Recognition of the HQ_1094A ABM domain by a designed minibinder

The exposed surface of a β-sheet poses a mixed chemical problem. Its nonpolar side chains reward burial, while the polar groups among them give up water at a cost unless a partner supplies new hydrogen bonds. The ABM domain of HQ_1094A, a putative heme-binding protein from Haloquadratum walsbyi, presented such a site, with methionine and phenylalanine lying among amides, hydroxyls and carboxylates.

Target sequence: GTMGMFYTVKSEYRGEFNDTFDTVGGILTEMDGHQQTDLMINLEDENDMFISSQWDAREDAMSFFRSDEFSETVEWGRDVLSERPRHVF

Starting minibinder, 64 residues: SKAKEEAAKLLEKELESLQKAGFLEPGGEIPPSYYSNQALKKFPNIPKEDIKKIYEKVKKKFQQ

Here is the predicted structure of the unmutated complex.
Amino acid sequence: GTMGMFYTVKSEYRGEFNDTFDTVGGILTEMDGHQQTDLMINLEDENDMFISSQWDAREDAMSFFRSDEFSETVEWGRDVLSERPRHVF
Amino acid sequence: SKAKEEAAKLLEKELESLQKAGFLEPGGEIPPSYYSNQALKKFPNIPKEDIKKIYEKVKKKFQQ
């Protein structure tokens, strides 16, 4: 199963968002059920980003997104995003 | 150039992943203007306009 997430990042935090994505990606490579996670940037507005996260099953993805590890990222995200992330499945 | 060929290969791999996920279908969530951050970071000497051209060319392979 695959999850997609659209993010709108405050301009001053784009670098930090990228750094956080790299850190989370490192955690993801060690998780059972994770296949691949990619970051895409909108050339027409570089504050708009899309993350695609591919897993063996949708339940594995949901387990990660509810985890303590990801909760820390959500808390950080409140300060660096201009909007709440939008999820697509 | 060799750098542009490597960027195209990276973008193709990422588009294959998105196709498996169903994000490239009609009504999919990703507009044509989105492209890989990895390509931007890995090939900083390639102008963004050239990266966009490479992406558009590679993406046509997945729009059949």

Every structure and effect described here came from computational prediction, not from measurement. Each mutant was made from the working design, meaning the best binder obtained up to that point.

(1) Lys48→His, in the binder's third helix, was expected to leave affinity as poor as it had been. A long, flexible cation gave way to a shorter and largely neutral ring. Neither the starting design nor the mutant could be placed reliably on the target, so there were no contacts to compare. Lys48 was retained.

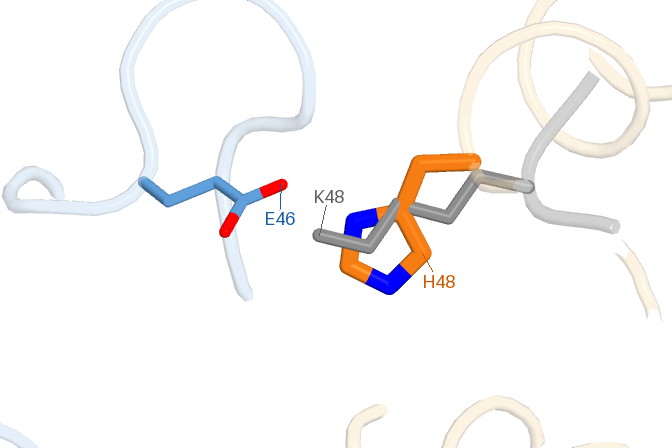
Lys48→His is shown near target Glu46, with the old side chain in gray, the new one in orange and the target residue in blue. Each close-up shows one of several predicted models, with close polar atoms joined by dashes; only those that persist from model to model count as bonds in the text.

(2) The Lys52→Trp mutant, altered one turn farther along that helix, looked no better or worse in prediction. An indole can bury a broad nonpolar surface, but only if a matching surface lies within reach. The binding mode remained undefined, and the substitution was dropped.

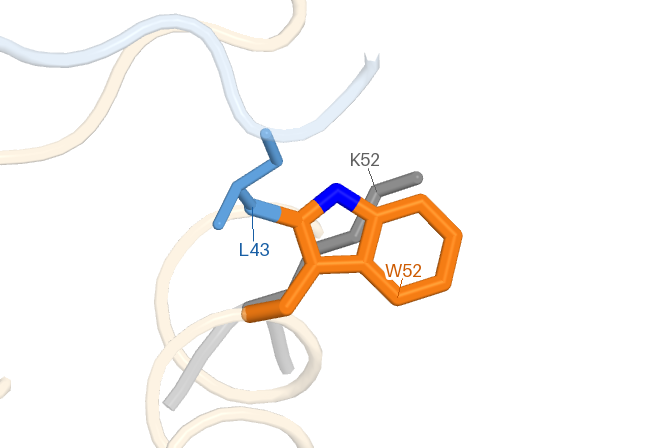
Lys52→Trp is shown with target Leu43.

(3) Tyr34→Phe, in the binder's strand, was predicted to leave it holding the target just as poorly as before. The substitution removed a hydroxyl and preserved the aromatic ring. With no dependable complex for either version, it revealed little about the value of either group, and Tyr34 stayed.

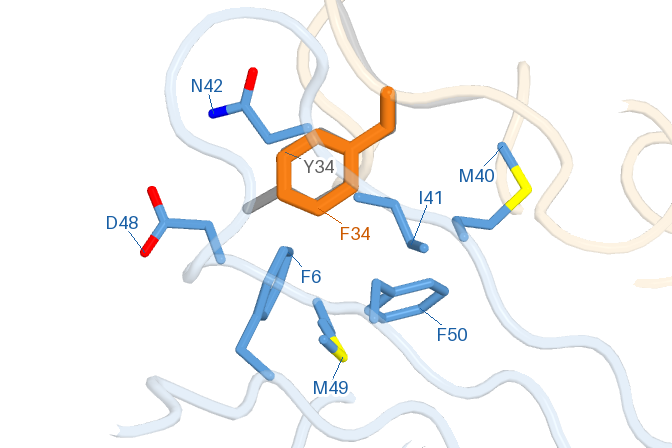
Tyr34→Phe is shown among target Phe6, Met40, Ile41, Asn42, Asp48, Met49 and Phe50.

(4) In the Asn37→Leu variant, computed recognition of the target was equally poor. A polar amide in the binder's second helix became a hydrocarbon of similar size, but the added hydrophobicity produced no settled orientation. The starting sequence remained the working design.

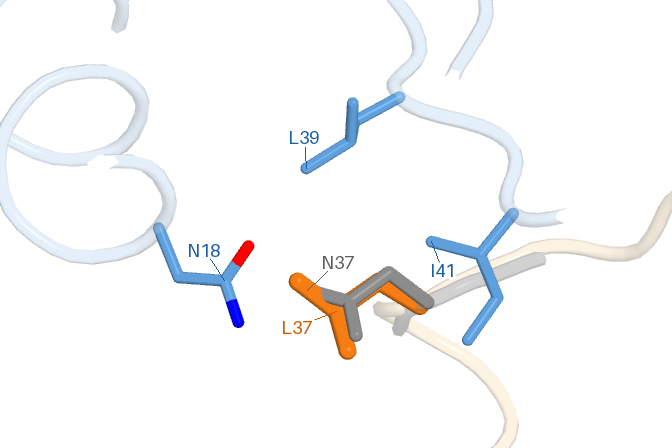
Asn37→Leu is shown with target Asn18, Leu39 and Ile41.

(5) Asn37→Arg in the binder was expected to raise affinity for the target. Where asparagine had given no reliable complex, Arg37 formed a salt bridge with target Asp22 and a hydrogen bond with target Asn18, both helical residues. It also lay against target Asn18, Leu39 and Ile41, and its backbone hydrogen-bonded to that of Leu39. Arginine offers a nonpolar stem with a charged, hydrogen-donating tip. Since neither asparagine nor leucine had sufficed, its reach and charge probably made the difference. This mutant became the working design.

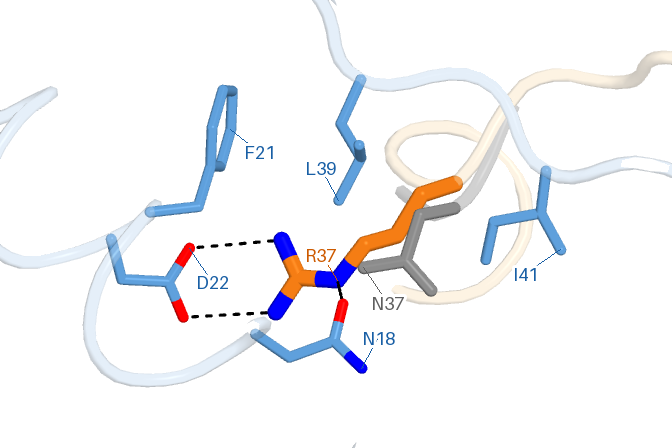
Asn37→Arg is shown with target Asn18, Phe21, Asp22, Leu39 and Ile41.

(6) The Lys52→Met mutant looked like a step backward in the model. Binder Lys52 had made no persistent contact with the target, yet exchanging its amine for a neutral thioether left the placement of the binder uncertain. Direct contacts did not explain the loss, and the lysine was kept.

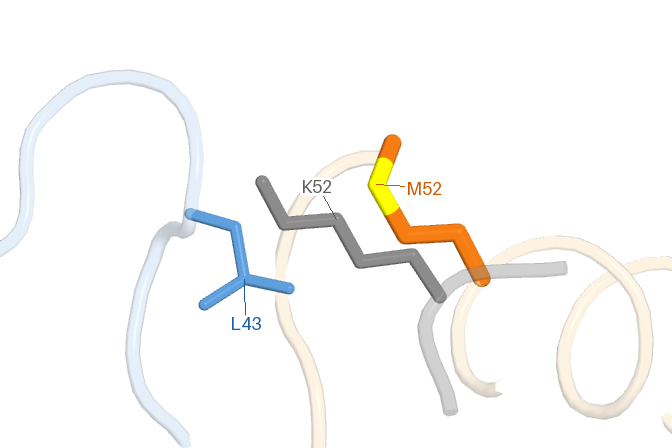
Lys52→Met is shown with target Leu43.

(7) Gly27→Ile, in a binder loop, probably loosened the predicted hold on the target. The glycine had no lasting target partner, and the mutant had no well-defined binding mode. Glycine permits backbone angles that a β-branched residue resists, so loop strain was one possible cause. The substitution was not adopted.

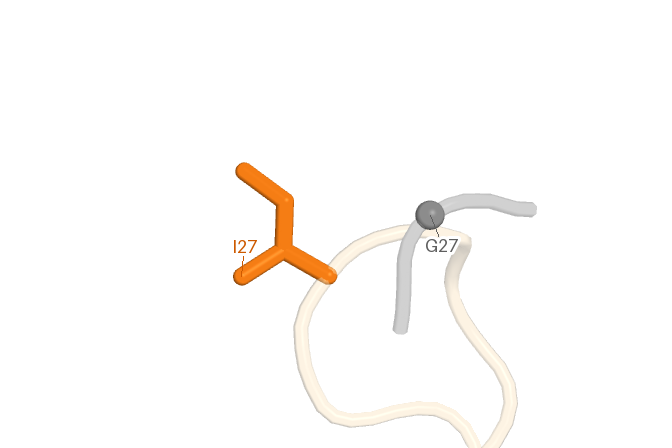
Gly27→Ile is shown with the old binder superimposed on the new pose and no target residue near enough to draw.

(8) In the Leu18→Ala variant, modelled recognition was about the same. Leu18, in the binder's first helix, had rested on target Met40, whereas alanine touched target Phe50, and binder Glu14 and Leu15 came into contact with Met40. Binder Ser17 switched its hydrogen bond from target Gln54 to Ser52, while binder Phe23 lost contact with target Gly4 and Val88. The interface appeared to repack around the smaller residue, with gains roughly offsetting losses. The working design kept Leu18.

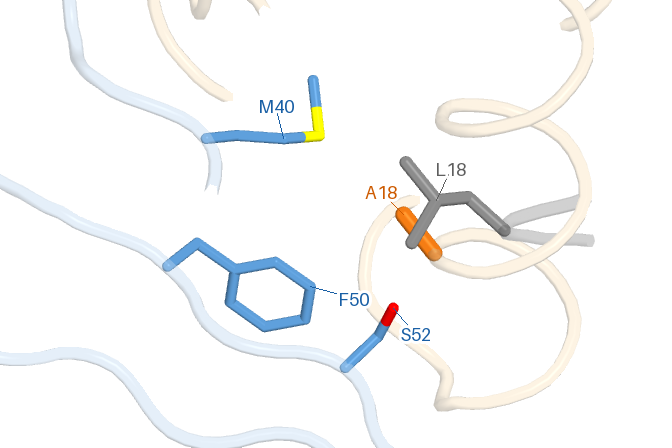
Leu18→Ala is shown with target Met40, Phe50 and Ser52.

(9) Ala21→Thr, also in the binder's first helix, was expected to lower affinity. The alanine had sat against target Thr2, and with threonine in its place the complex was no longer well defined. The larger, branched side chain may have crowded this close approach, or its weaker helix propensity may have disturbed the binder. The mutant was set aside.

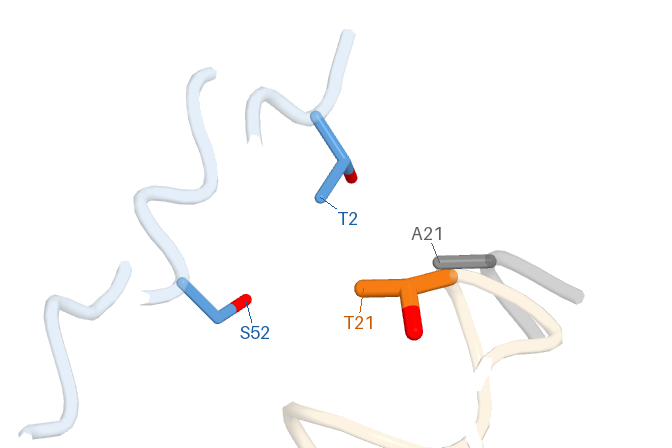
Ala21→Thr is shown with target Thr2 and Ser52.

(10) The Tyr55→Ile mutant was a predicted setback. Tyr55 had reached from the binder's third helix to target Met40, whereas the isoleucine version could not be positioned with confidence. Aromatic rings associate well with the polarizable sulfur of methionine, and a shorter aliphatic group plausibly lacked the reach or shape to do the same job. Tyr55 was retained.

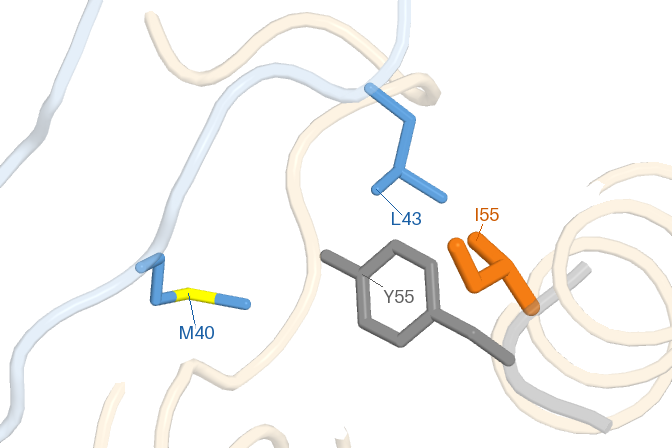
Tyr55→Ile is shown with target Met40 and Leu43.

(11) Together, Pro32→Lys and Tyr35→Leu were predicted to leave the binder holding the target about as tightly as before. Pro32, in a binder loop, had no regular target contact. Tyr35, in the binder's strand, had shared a backbone hydrogen bond with target Ile41 and leaned on target Leu43. The geometry of the mutant complex was uncertain, so the fate of these contacts was unknown. The substitutions could have been individually neutral or mutually offsetting, and the working design was unchanged.

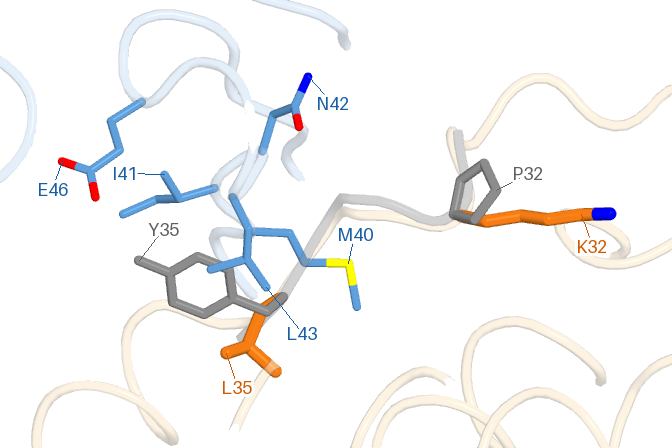
Pro32→Lys and Tyr35→Leu are shown with target Met40, Ile41, Asn42, Leu43 and Glu46.

(12) In the variant combining Ser17→Glu with Arg37→Asn, computed recognition was poorer. Ser17, in the binder's first helix, had hydrogen-bonded to target Gln54, and Arg37 had engaged target Asn18, Asp22, Leu39 and Ile41. No reliable binding mode survived. Losing the arginine was a likely cause, given how earlier designs with Asn37 had fared, but the effect of the glutamate could not be separated from it. Both substitutions were discarded.

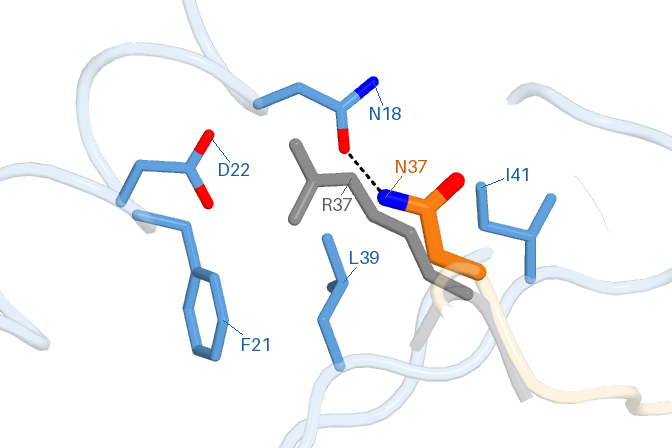
Arg37→Asn is shown with target Asn18, Phe21, Asp22, Leu39 and Ile41.

(13) Ala21→Gly with Tyr35→Leu was expected to raise affinity greatly. Binder Gly21 only grazed target Thr2, on which alanine had rested. Binder Leu35 preserved both the backbone hydrogen bond to target Ile41 and the contact with target Leu43. Elsewhere, binder Lys13 gained packing against target Gln36 and a backbone-mediated hydrogen bond to it. Removing a methyl group may have let the first helix settle more favorably, a reading consistent with the poor result for threonine at position 21. Neither substitution was tested alone, however, and Leu35 had previously been accompanied by Lys32, so the gain belonged to the pair. Both entered the working design.

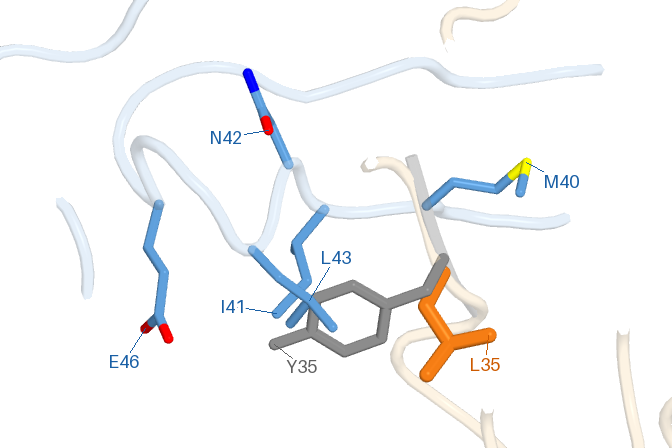
Tyr35→Leu is shown with target Met40, Ile41, Asn42, Leu43 and Glu46.

(14) The Leu35→Gln mutant looked like an improvement in predicted binding. Like leucine, glutamine paired through its backbone with target Ile41 and lay against target Leu43. The new contacts arose elsewhere, between binder Ile30 and target Phe6 and between binder Lys48 and target Leu43. Tyrosine, leucine and glutamine had all made the same local contacts, which therefore did not explain the preference. Possibly the methylenes of glutamine supplied enough packing while its amide better suited a partly solvated position. The substitution was kept.

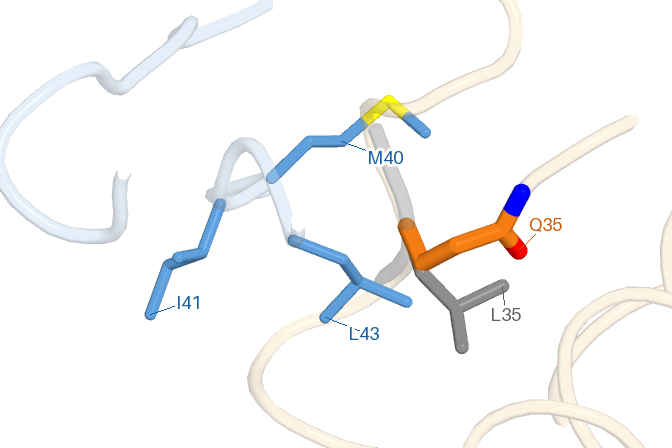
Leu35→Gln is shown with target Met40, Ile41 and Leu43.

This last mutant was the best design overall. It differed from the start by Ala21→Gly, Tyr35→Gln and Asn37→Arg and was predicted to bind far better, although its interface was modelled with only moderate confidence.

Final sequence: SKAKEEAAKLLEKELESLQKGGFLEPGGEIPPSYQSRQALKKFPNIPKEDIKKIYEKVKKKFQQ

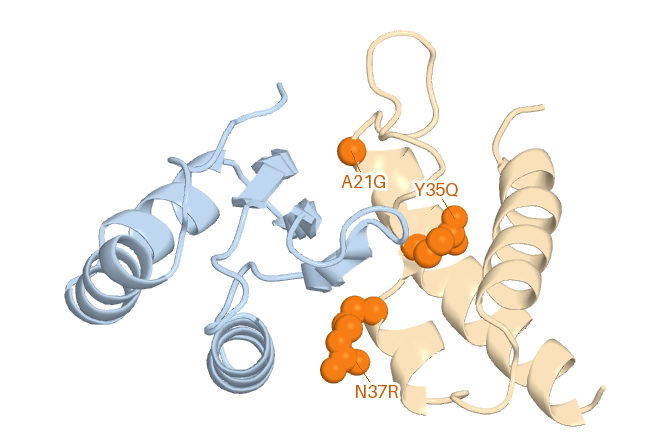
The whole final complex is shown with the target in pale blue, the binder in pale orange and the side chains that differ from the start as orange spheres.

Taken together, the predictions favored a binder that paired with the edge of the target's sheet and covered its nonpolar face. In the final model, the backbones of binder Ser33, Gln35 and Arg37 hydrogen-bonded to those of target Leu43, Ile41 and Leu39, respectively. Binder Ile30 and Tyr34 covered target Phe6, Met40 and Phe50, binder Leu18 and Tyr55 also met Met40, and binder Phe23 spanned target Thr2, Gly4, Phe50, Ser52 and Val88. Within this nonpolar set, tyrosine was preferred to isoleucine at position 55, whereas position 18 tolerated alanine.

Around that core, the predictions favored a long cationic side chain at binder position 37, glutamine over leucine at 35 and, more tentatively, a very small residue at 21. Binder Lys41 and Lys48 complemented target Asp22 and Glu46. Arg37 no longer held the Asp22 salt bridge in the final model, so its value may not have rested on that pairing alone. The changes to avoid, by these predictions, were asparagine or leucine at binder position 37, threonine at 21, isoleucine at 55, methionine at 52 and probably isoleucine at 27. The last two suggested that even residues without a steady target contact could matter to recognition.